The target is a DUF1795 domain-containing protein from Nitrososphaeria.

Target sequence: MNASYLSYRKIMDDILFKRFYSKNMGISFFYDASLLPDDDSSSNDTNYSLNLRNKDLQFNLIKLSTEANVGLRIFGLEKGLKSSLGEIEILIEEVRTQNYEINGNKTAYTTSIYPSESGNIKIKRFLVSHDGQGYLLAFQNKVEQFESEESRGTFDTILDTFKFLK

Starting minibinder: MDEDEARRELRRAAEEFVKRLKEEGLDAEEALKAVQEFIRKLYKRFRGKINIQDLMFVIDKLFFNNFSDEEYEEFYKILDKEE

Structure prediction before any mutation:
């Protein structure tokens, strides 16, 4: 393999993936270059949140401003949403509030299906606790696309490269 | 209005709501009621104009980014009584 081919491969890799790096959030990860940030995602949070999206696939990141009991918060969210939006039939597919970790960090998660006028949406939320700080990672797509190779590959790229800077 | 404009309006409304909520010094029950009413209004105002994912992102920020664990415990107790 000559030097031109290796240089071409590096350029293609740089085109296919982008790096998110935030000293303020204390995290970094790589993500599929087809995901674009929403211009308004950083409004009042001063780099506490991020939205990355293409077509129907979305990733949301929120750094909480307080300590987080991840099990309490993930369960409380689902309960509060069902109470507030009773006319929407939210289907809770899975809830895990304890005995789960991502890279040694206490994590709770939930998977729910939300009906909408444009089709049903699946949202999987991970609430990760690191050094007393909570981080919400939310992965969303249409139900019929959520388990597709494209969606799983996109979500796994973020999860597999997600790291805390300190 | 187009979808991008609706998303900006949604975010601005949520930011303003949080600001007022913090200024009013409500107890947990009053705060939960205010949040629930606001969520219902958001849904009615923006249904069919914004996809559900964008609405849920704003609601997630509302719930996760603006309340302490202690406030969440009180919300959970209130919600359990109502069931």
């Amino acid at each position: 393999m000559n030097a031109s081919y290796l240089s071409y491969r590096k350029i293609m890799d740089d085109i296919l993936f982008k790096r998110f790096y935030s000293k303020n959030m204390g995290i970094s990860f790589f993500y599929d270059a087809s995901l674009l940030p929403d211009d308004d995602s950083s409004s009042n949070d001063t780099n506490y949140s991020l939205n990355l999206r293409n077509k129907d696939l979305q990733f949301n990141l929120i750094k909480l401003s307080t300590e987080a009991n991840v099990g309490l918060r993930i369960f409380g969210l689902e309960k509060g949403l069902k109470s507030s939006l009773g006319e929407i039939e939210i289907l809770i597919e899975e809830v895990r509030t304890q005995n789960y970790e991502i890279n040694g960090n206490k994590t709770a998660y939930t998977t729910s299906i939300y009906p909408s006028e444009s089709g049903n949406i699946k949202i999987k939320r991970f609430l990760v606790s690191h050094d007393g700080q909570g981080y919400l990672l939310a992965f969303q797509n249409k139900v019929e696309q959520f388990e597709s190779e494209e969606s799983r590959g996109t979500f796994d790229t973020i999860l597999d490269t997600f790291k805390f800077l300190k | 209005m187009d979808e991008d404009e609706a998303r900006r309006e949604l975010r601005r409304a949520a930011e303003e709501f949080v600001k007022r909520l913090k200024e009013e010094g409500l107890d947990a029950e009053e705060a939960l009621k205010a949040v629930q009413e606001f969520i219902r209004k958001l849904y009615k105002r923006f249904r069919g104009k914004i996809n559900i994912q964008d609405l849920m992102f704003v609601i997630d920020k509302l719930f996760f980014n603006n309340f302490s664990d202690e406030e969440y415990e009180e919300f959970y107790k209130i919600l359990d009584k109502e069931e």

All structures and binding outcomes here came from computer prediction, not measurement.

## Mutant 1: R8Q/F57M/F63L/F64R

In the starting design, our first reference, the binder's Arg8 touched target Asp40, Phe57 lay against target Asn51, Asn60 and Ile62, and Phe63 met target Leu77. Binder Phe64 nestled among the target's Leu64, Leu77, Leu127 and Leu136.

Predicted binding deteriorated sharply after these mutations, and the mutant could not be placed reliably on the target. Pushing a charged arginine into a leucine cluster is a plausible cause, though the other changes may have contributed.

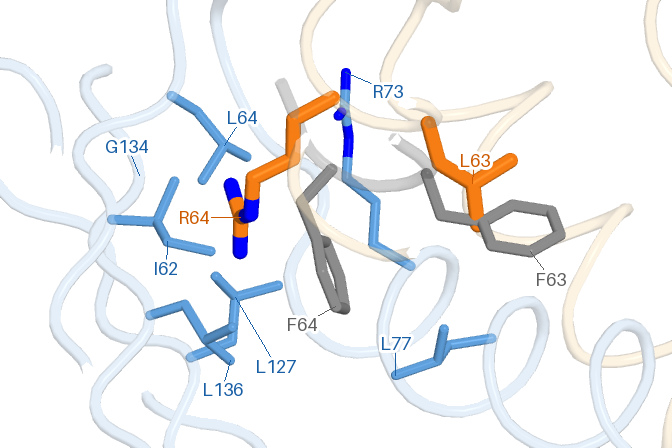
F64R and F63L laid onto the earlier design's pose near target Leu64, Leu77, Leu127 and Leu136, with old side chains gray, new ones orange and target residues blue. Throughout, dashed lines are the polar contacts of just the one model drawn; the discussion ignores those that don't recur across predictions.

## Mutant 2: R11Y

Binder Arg11, in the first helix, formed a salt bridge with target Asp38 and rested against Asp40.

The R11Y variant was predicted to keep the reference's affinity. Tyrosine still touched Asp40 but gave up the salt bridge, which suggests that this charge pair was dispensable.

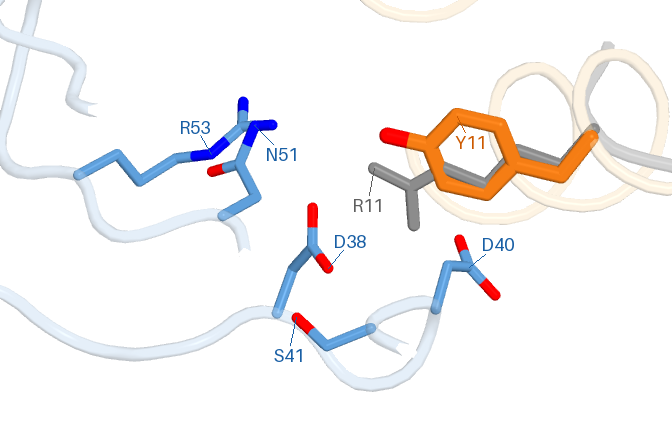
R11Y beside target Asp38 and Asp40.

## Mutant 3: R7K/I52Y/K61L/F64Y

The binder's Arg7 and Lys61 paired with target Asp38 and Asp45, respectively. Binder Ile52 touched target Ser116 and Ile121, and Phe64 occupied the leucine cluster.

Here the computed call was that binding went down. No trustworthy pose emerged. Removing the charge at 61 or adding a hydroxyl among the leucines could have hurt, but neither was tested separately.

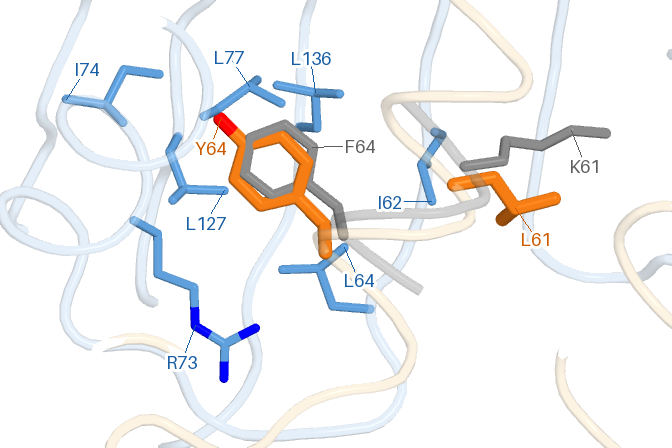
F64Y and K61L near target Ile62, Leu64, Leu77 and Leu136.

## Mutant 4: I39H/F67L/E73D/E82M

Binder Ile39, in the second helix, sat against target Ser84 and Leu85, while the backbone of Phe67 hydrogen-bonded to target Arg73. Binder Glu73 touched target Leu72, and Glu82 only grazed target Ser83.

Following these mutations, the modelled complex showed severely impaired binding, and its arrangement was uncertain. Polar histidine may suit Leu85 less well than isoleucine did, but there were no dependable contacts to check that against.

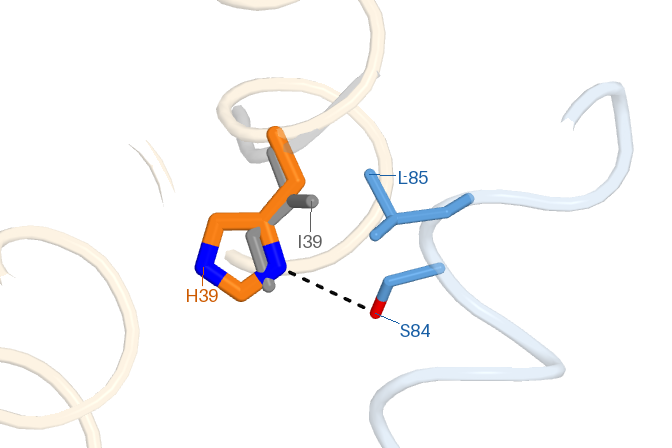
I39H next to target Ser84 and Leu85.

## Mutant 5: Q53S/M56I/Y76L/L79I

In the third helix, binder Gln53 hydrogen-bonded to the backbone of target Asp56 and lay against Gln58, Ile121 and Gln140. Binder Met56 touched target Leu81, Tyr114 and Ile123. In the fourth helix, Tyr76 and Leu79 both leaned on target Lys79, with Tyr76 also meeting target Phe75.

Predicted binding improved greatly, and this mutant became the reference. Ser53 hydrogen-bonded to target Gln58 and Gln140, and Ile56 kept hold of Tyr114 and Ile123. Leu76 added a contact with target Gly76, and Ile79 one with target Ser83. More compact side chains may have let the helices settle better, although the credit belongs to the set.

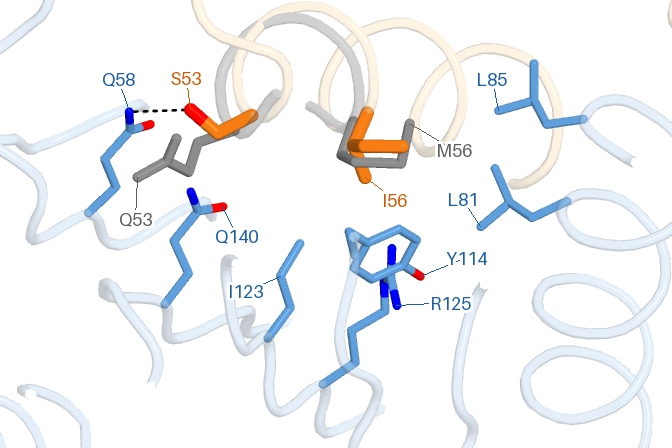
M56I and Q53S among target Gln58, Tyr114, Ile123 and Gln140.

## Mutant 6: Y72V

Binder Tyr72, in the fourth helix, covered Leu72, Arg73 and Gly76 on a target helix.

The Y72V variant was expected to bind about as well as the reference. Valine lost Gly76 but still reached Leu72 and Arg73, so the ring seemed optional.

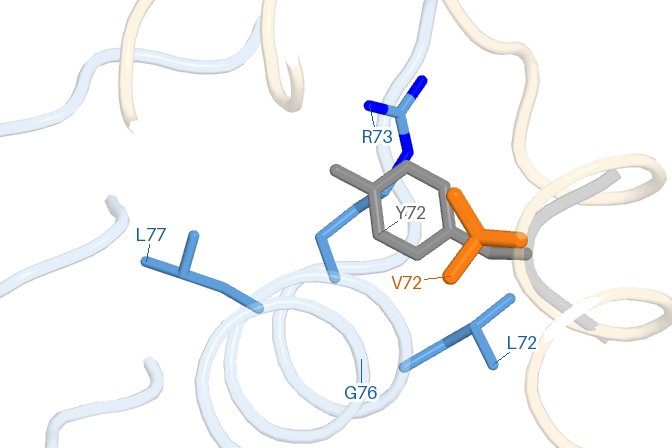
Y72V against target Leu72, Arg73 and Gly76.

## Mutant 7: D60N

Binder Asp60, in the third helix, made a salt bridge with target Arg125 and touched Leu136.

The prediction for D60N was that binding fell. Asparagine contacted target Leu77 and Leu136 but could not form the salt bridge, and binder Arg7 also lost its pairing with target Asp38. Since asparagine and aspartate are nearly the same shape, the missing charge was the likely cause.

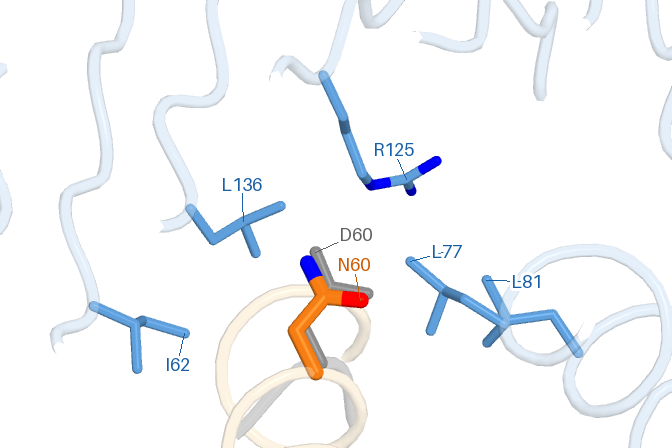
D60N near target Leu77, Arg125 and Leu136.

## Mutant 8: Q36M/R47Q/S53T/E73K

Binder Gln36 hydrogen-bonded to target Ser83, and Arg47 brushed target Glu87 and Glu117. Binder Ser53 bonded to target Gln58 and Gln140, while Glu73 touched target Leu72.

Following these mutations, the complex showed much weaker predicted binding. Met36 lay on target Ser83 and Ser84 without the hydrogen bond, and Gln47 had no lasting partner. Thr53 retained serine's bonds, and Lys73 still met Leu72. The lost polar contacts or the charge reversal may have mattered, but these modest changes did not clearly explain so large a drop.

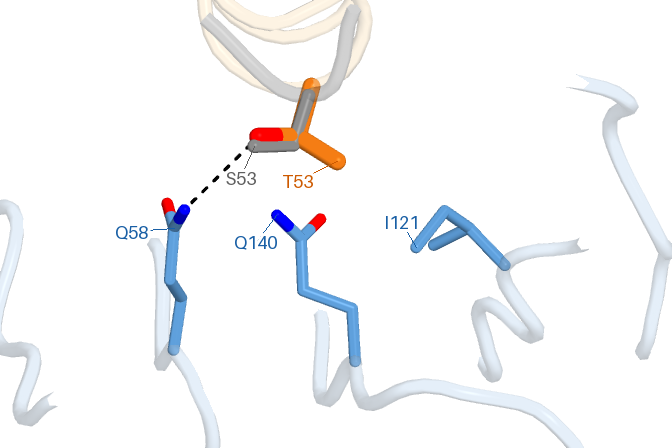
S53T with target Gln58, Ile121 and Gln140.

## Mutant 9: F64M

Binder Phe64 now touched target Leu64, Arg73 and Leu136, and its backbone hydrogen-bonded to Arg73.

Computed binding improved after F64M, making this the new reference. Methionine kept the Leu64 and Arg73 contacts and traded Leu136 for Leu77 and Leu127. A flexible, nonpolar chain probably fitted the cluster better than a rigid ring.

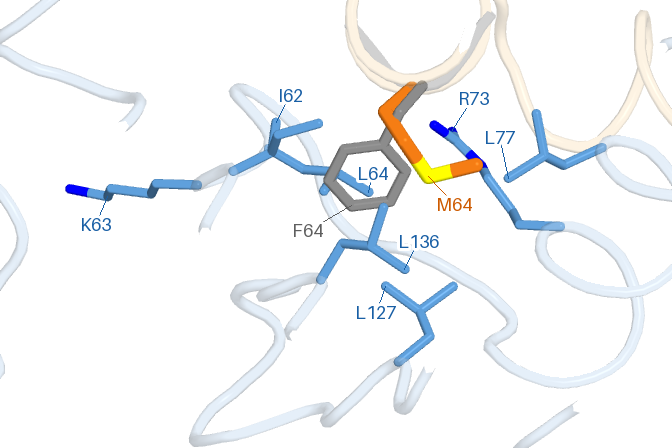
F64M among target Leu64, Arg73, Leu77, Leu127 and Leu136.

## Mutant 10: F57W

Binder Phe57 lay across Asn51, Asn60 and Ile62 on the target's strands.

The F57W variant was predicted to match the reference in affinity. Tryptophan reached further, to target Ser49 and Leu50, but covering more of this partly polar surface apparently earned nothing.

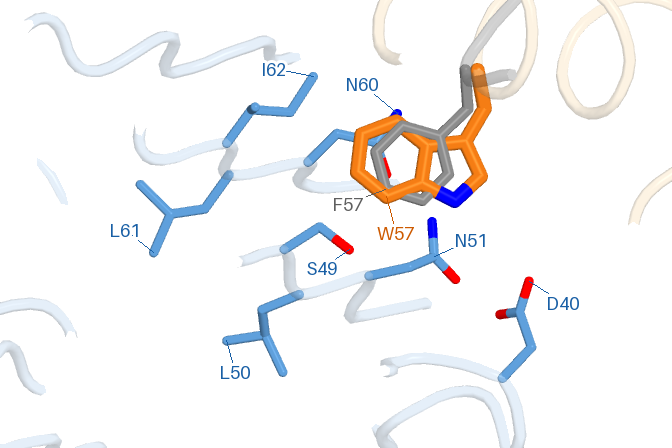
F57W over target Ser49, Leu50, Asn51, Asn60 and Ile62.

## Mutant 11: F57M/I59R/Y72H/E73Y

Binder Phe57 rested on the same strands, and Ile59 touched target Leu81. The binder's Tyr72 and Glu73 both met target Leu72.

This time the modelled verdict was that binding dropped. Met57 shifted to target Asn60, Ile123 and Ala138, while His72 and Tyr73 stayed on Leu72. Arg59 hydrogen-bonded to the backbone of target Leu77 and Gly80, but brought a charge beside Leu81. That may have been costly, though it was not isolated.

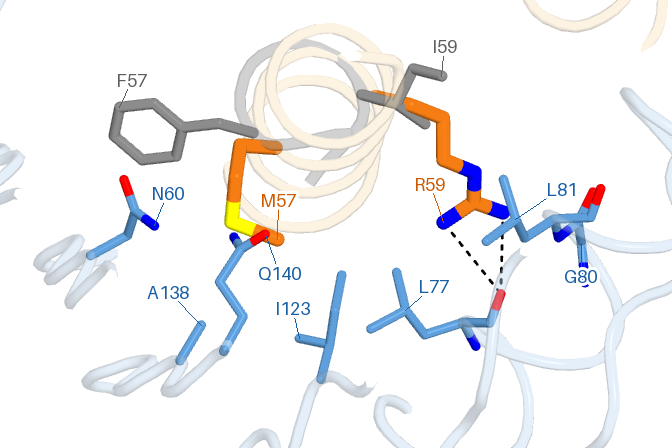
F57M and I59R near target Asn60, Leu77, Gly80, Leu81 and Ile123.

## Mutant 12: Y72V

This mutation returned on the reference carrying Met64, where binder Tyr72 still covered target Leu72, Arg73 and Gly76.

Following Y72V, the complex showed essentially unchanged predicted binding. Valine again gave up only Gly76, supporting the idea that a small nonpolar group sufficed.

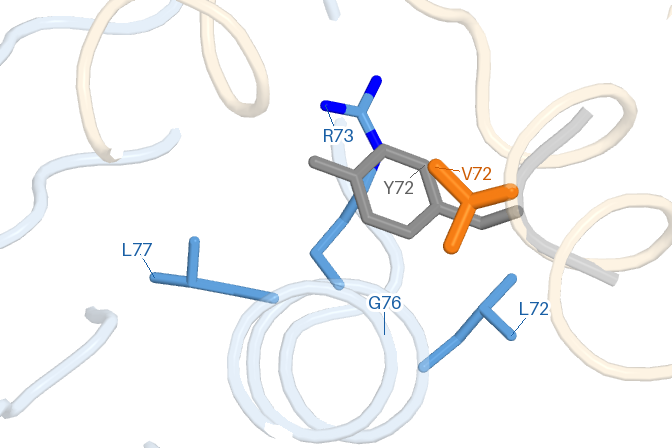
Y72V beside target Leu72, Arg73 and Gly76.

## Mutant 13: F57R

Here arginine replaced the binder ring that lay on target Asn51, Asn60 and Ile62.

Predicted binding remained comparable after F57R. Arg57 lost Ile62 and approached the like-charged target Arg53, but gained a salt bridge to target Asp38. These effects may have cancelled out.

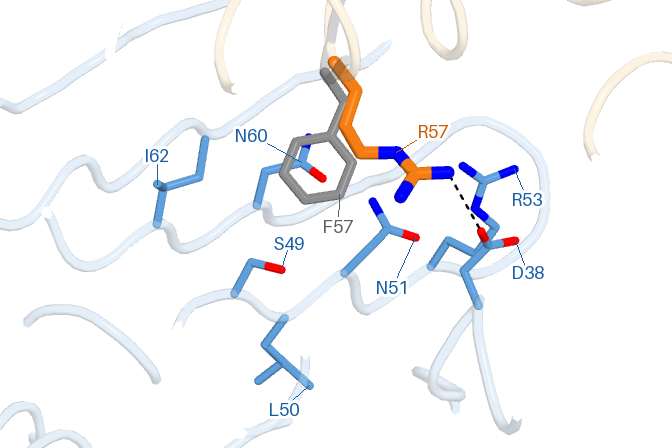
F57R near target Asp38, Asn51, Arg53 and Asn60.

## Mutant 14: F57R/I59L/D60G/M64Y

All these positions belonged to the binder's third helix. Phe57 lay on the target's strands, Ile59 touched target Leu81, Asp60 paired with target Arg125, and Met64 filled the leucine cluster.

The variant was predicted to lose a great deal of affinity. Arg57 paired with target Asp38 and Asp40, but Leu59 hardly reached Leu81, Gly60 lost the salt bridge, and Tyr64 lost target Leu127. F57R had been tolerated alone, so suspicion fell on the others. D60G echoed the charge loss of D60N, and glycine also tends to destabilize helices.

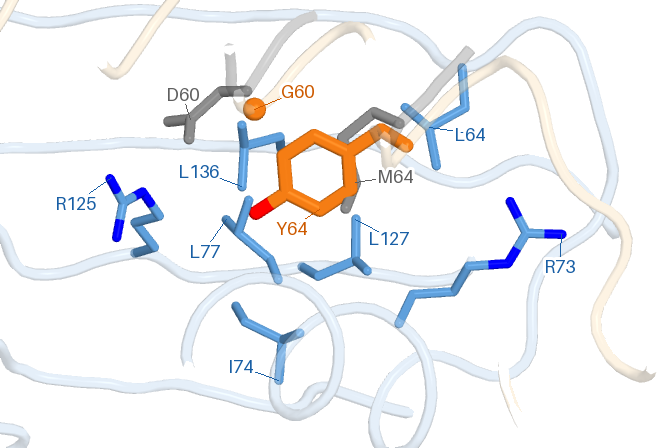
M64Y and D60G near target Leu64, Leu77, Arg125, Leu127 and Leu136.

## Mutant 15: N65Q

Binder Asn65, at the end of the third helix, hydrogen-bonded to the backbone of target Ser65.

The computed call for N65Q was that binding stayed flat. The longer glutamine reached the backbone of target Tyr48 and Lys63, while binder Met64 lost its backbone bond to target Arg73. It looked like an even exchange.

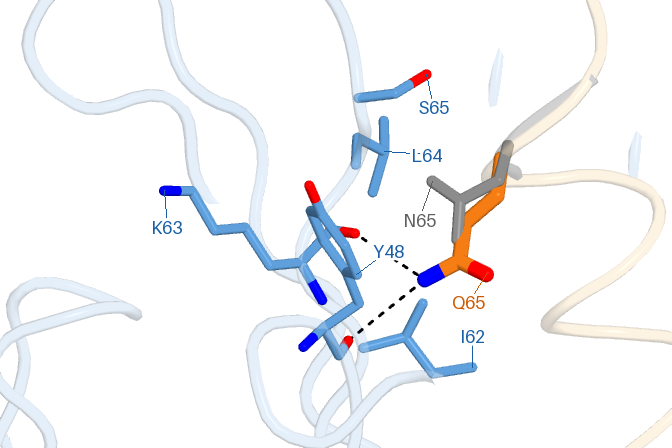
N65Q near target Tyr48, Lys63 and Ser65.

## Mutant 16: K61F

Binder Lys61 formed a salt bridge with target Asp45 and lay against Ile62.

Following K61F, the modelled complex showed badly impaired binding. Phenylalanine kept the Ile62 contact but offered Asp45 no partner. The charge was probably important, consistent with the predicted decline of the mutant containing K61L.

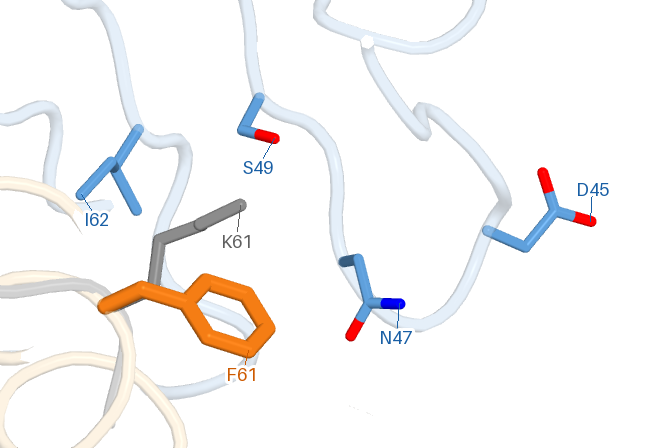
K61F near target Asp45 and Ile62.

## What the predictions favor

The best design carried Q53S/M56I/Y76L/L79I and F64M. It had a confidently modelled interface and was predicted to bind far better than the start.

Final sequence: MDEDEARRELRRAAEEFVKRLKEEGLDAEEALKAVQEFIRKLYKRFRGKINISDLIFVIDKLFMNNFSDEEYEEFLKIIDKEE

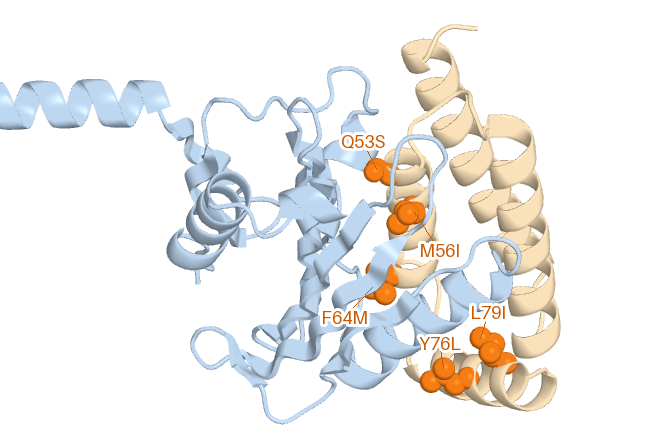
The final complex, with the target pale blue, the binder pale orange and side chains that differ from the start as orange spheres.

The predictions favor a third helix that combines nonpolar packing with well-placed charges. The clearest preferences are binder Asp60 facing target Arg125, Lys61 facing target Asp45, and flexible Met64 in the target's leucine cluster. As a group, they also favor a small hydrogen-bonding serine at binder position 53 and branched nonpolar residues at 56, 76 and 79.

Binder positions 11, 57, 65 and 72 tolerated the single changes tried, and extra contacts at 57 or 65 brought no predicted gain. The main thing to avoid is removing the charge at 60 or 61. On weaker evidence, from combined mutations only, avoid arginine or tyrosine at 64, and polar or charged replacements for binder Ile39 and Ile59, which face target leucines.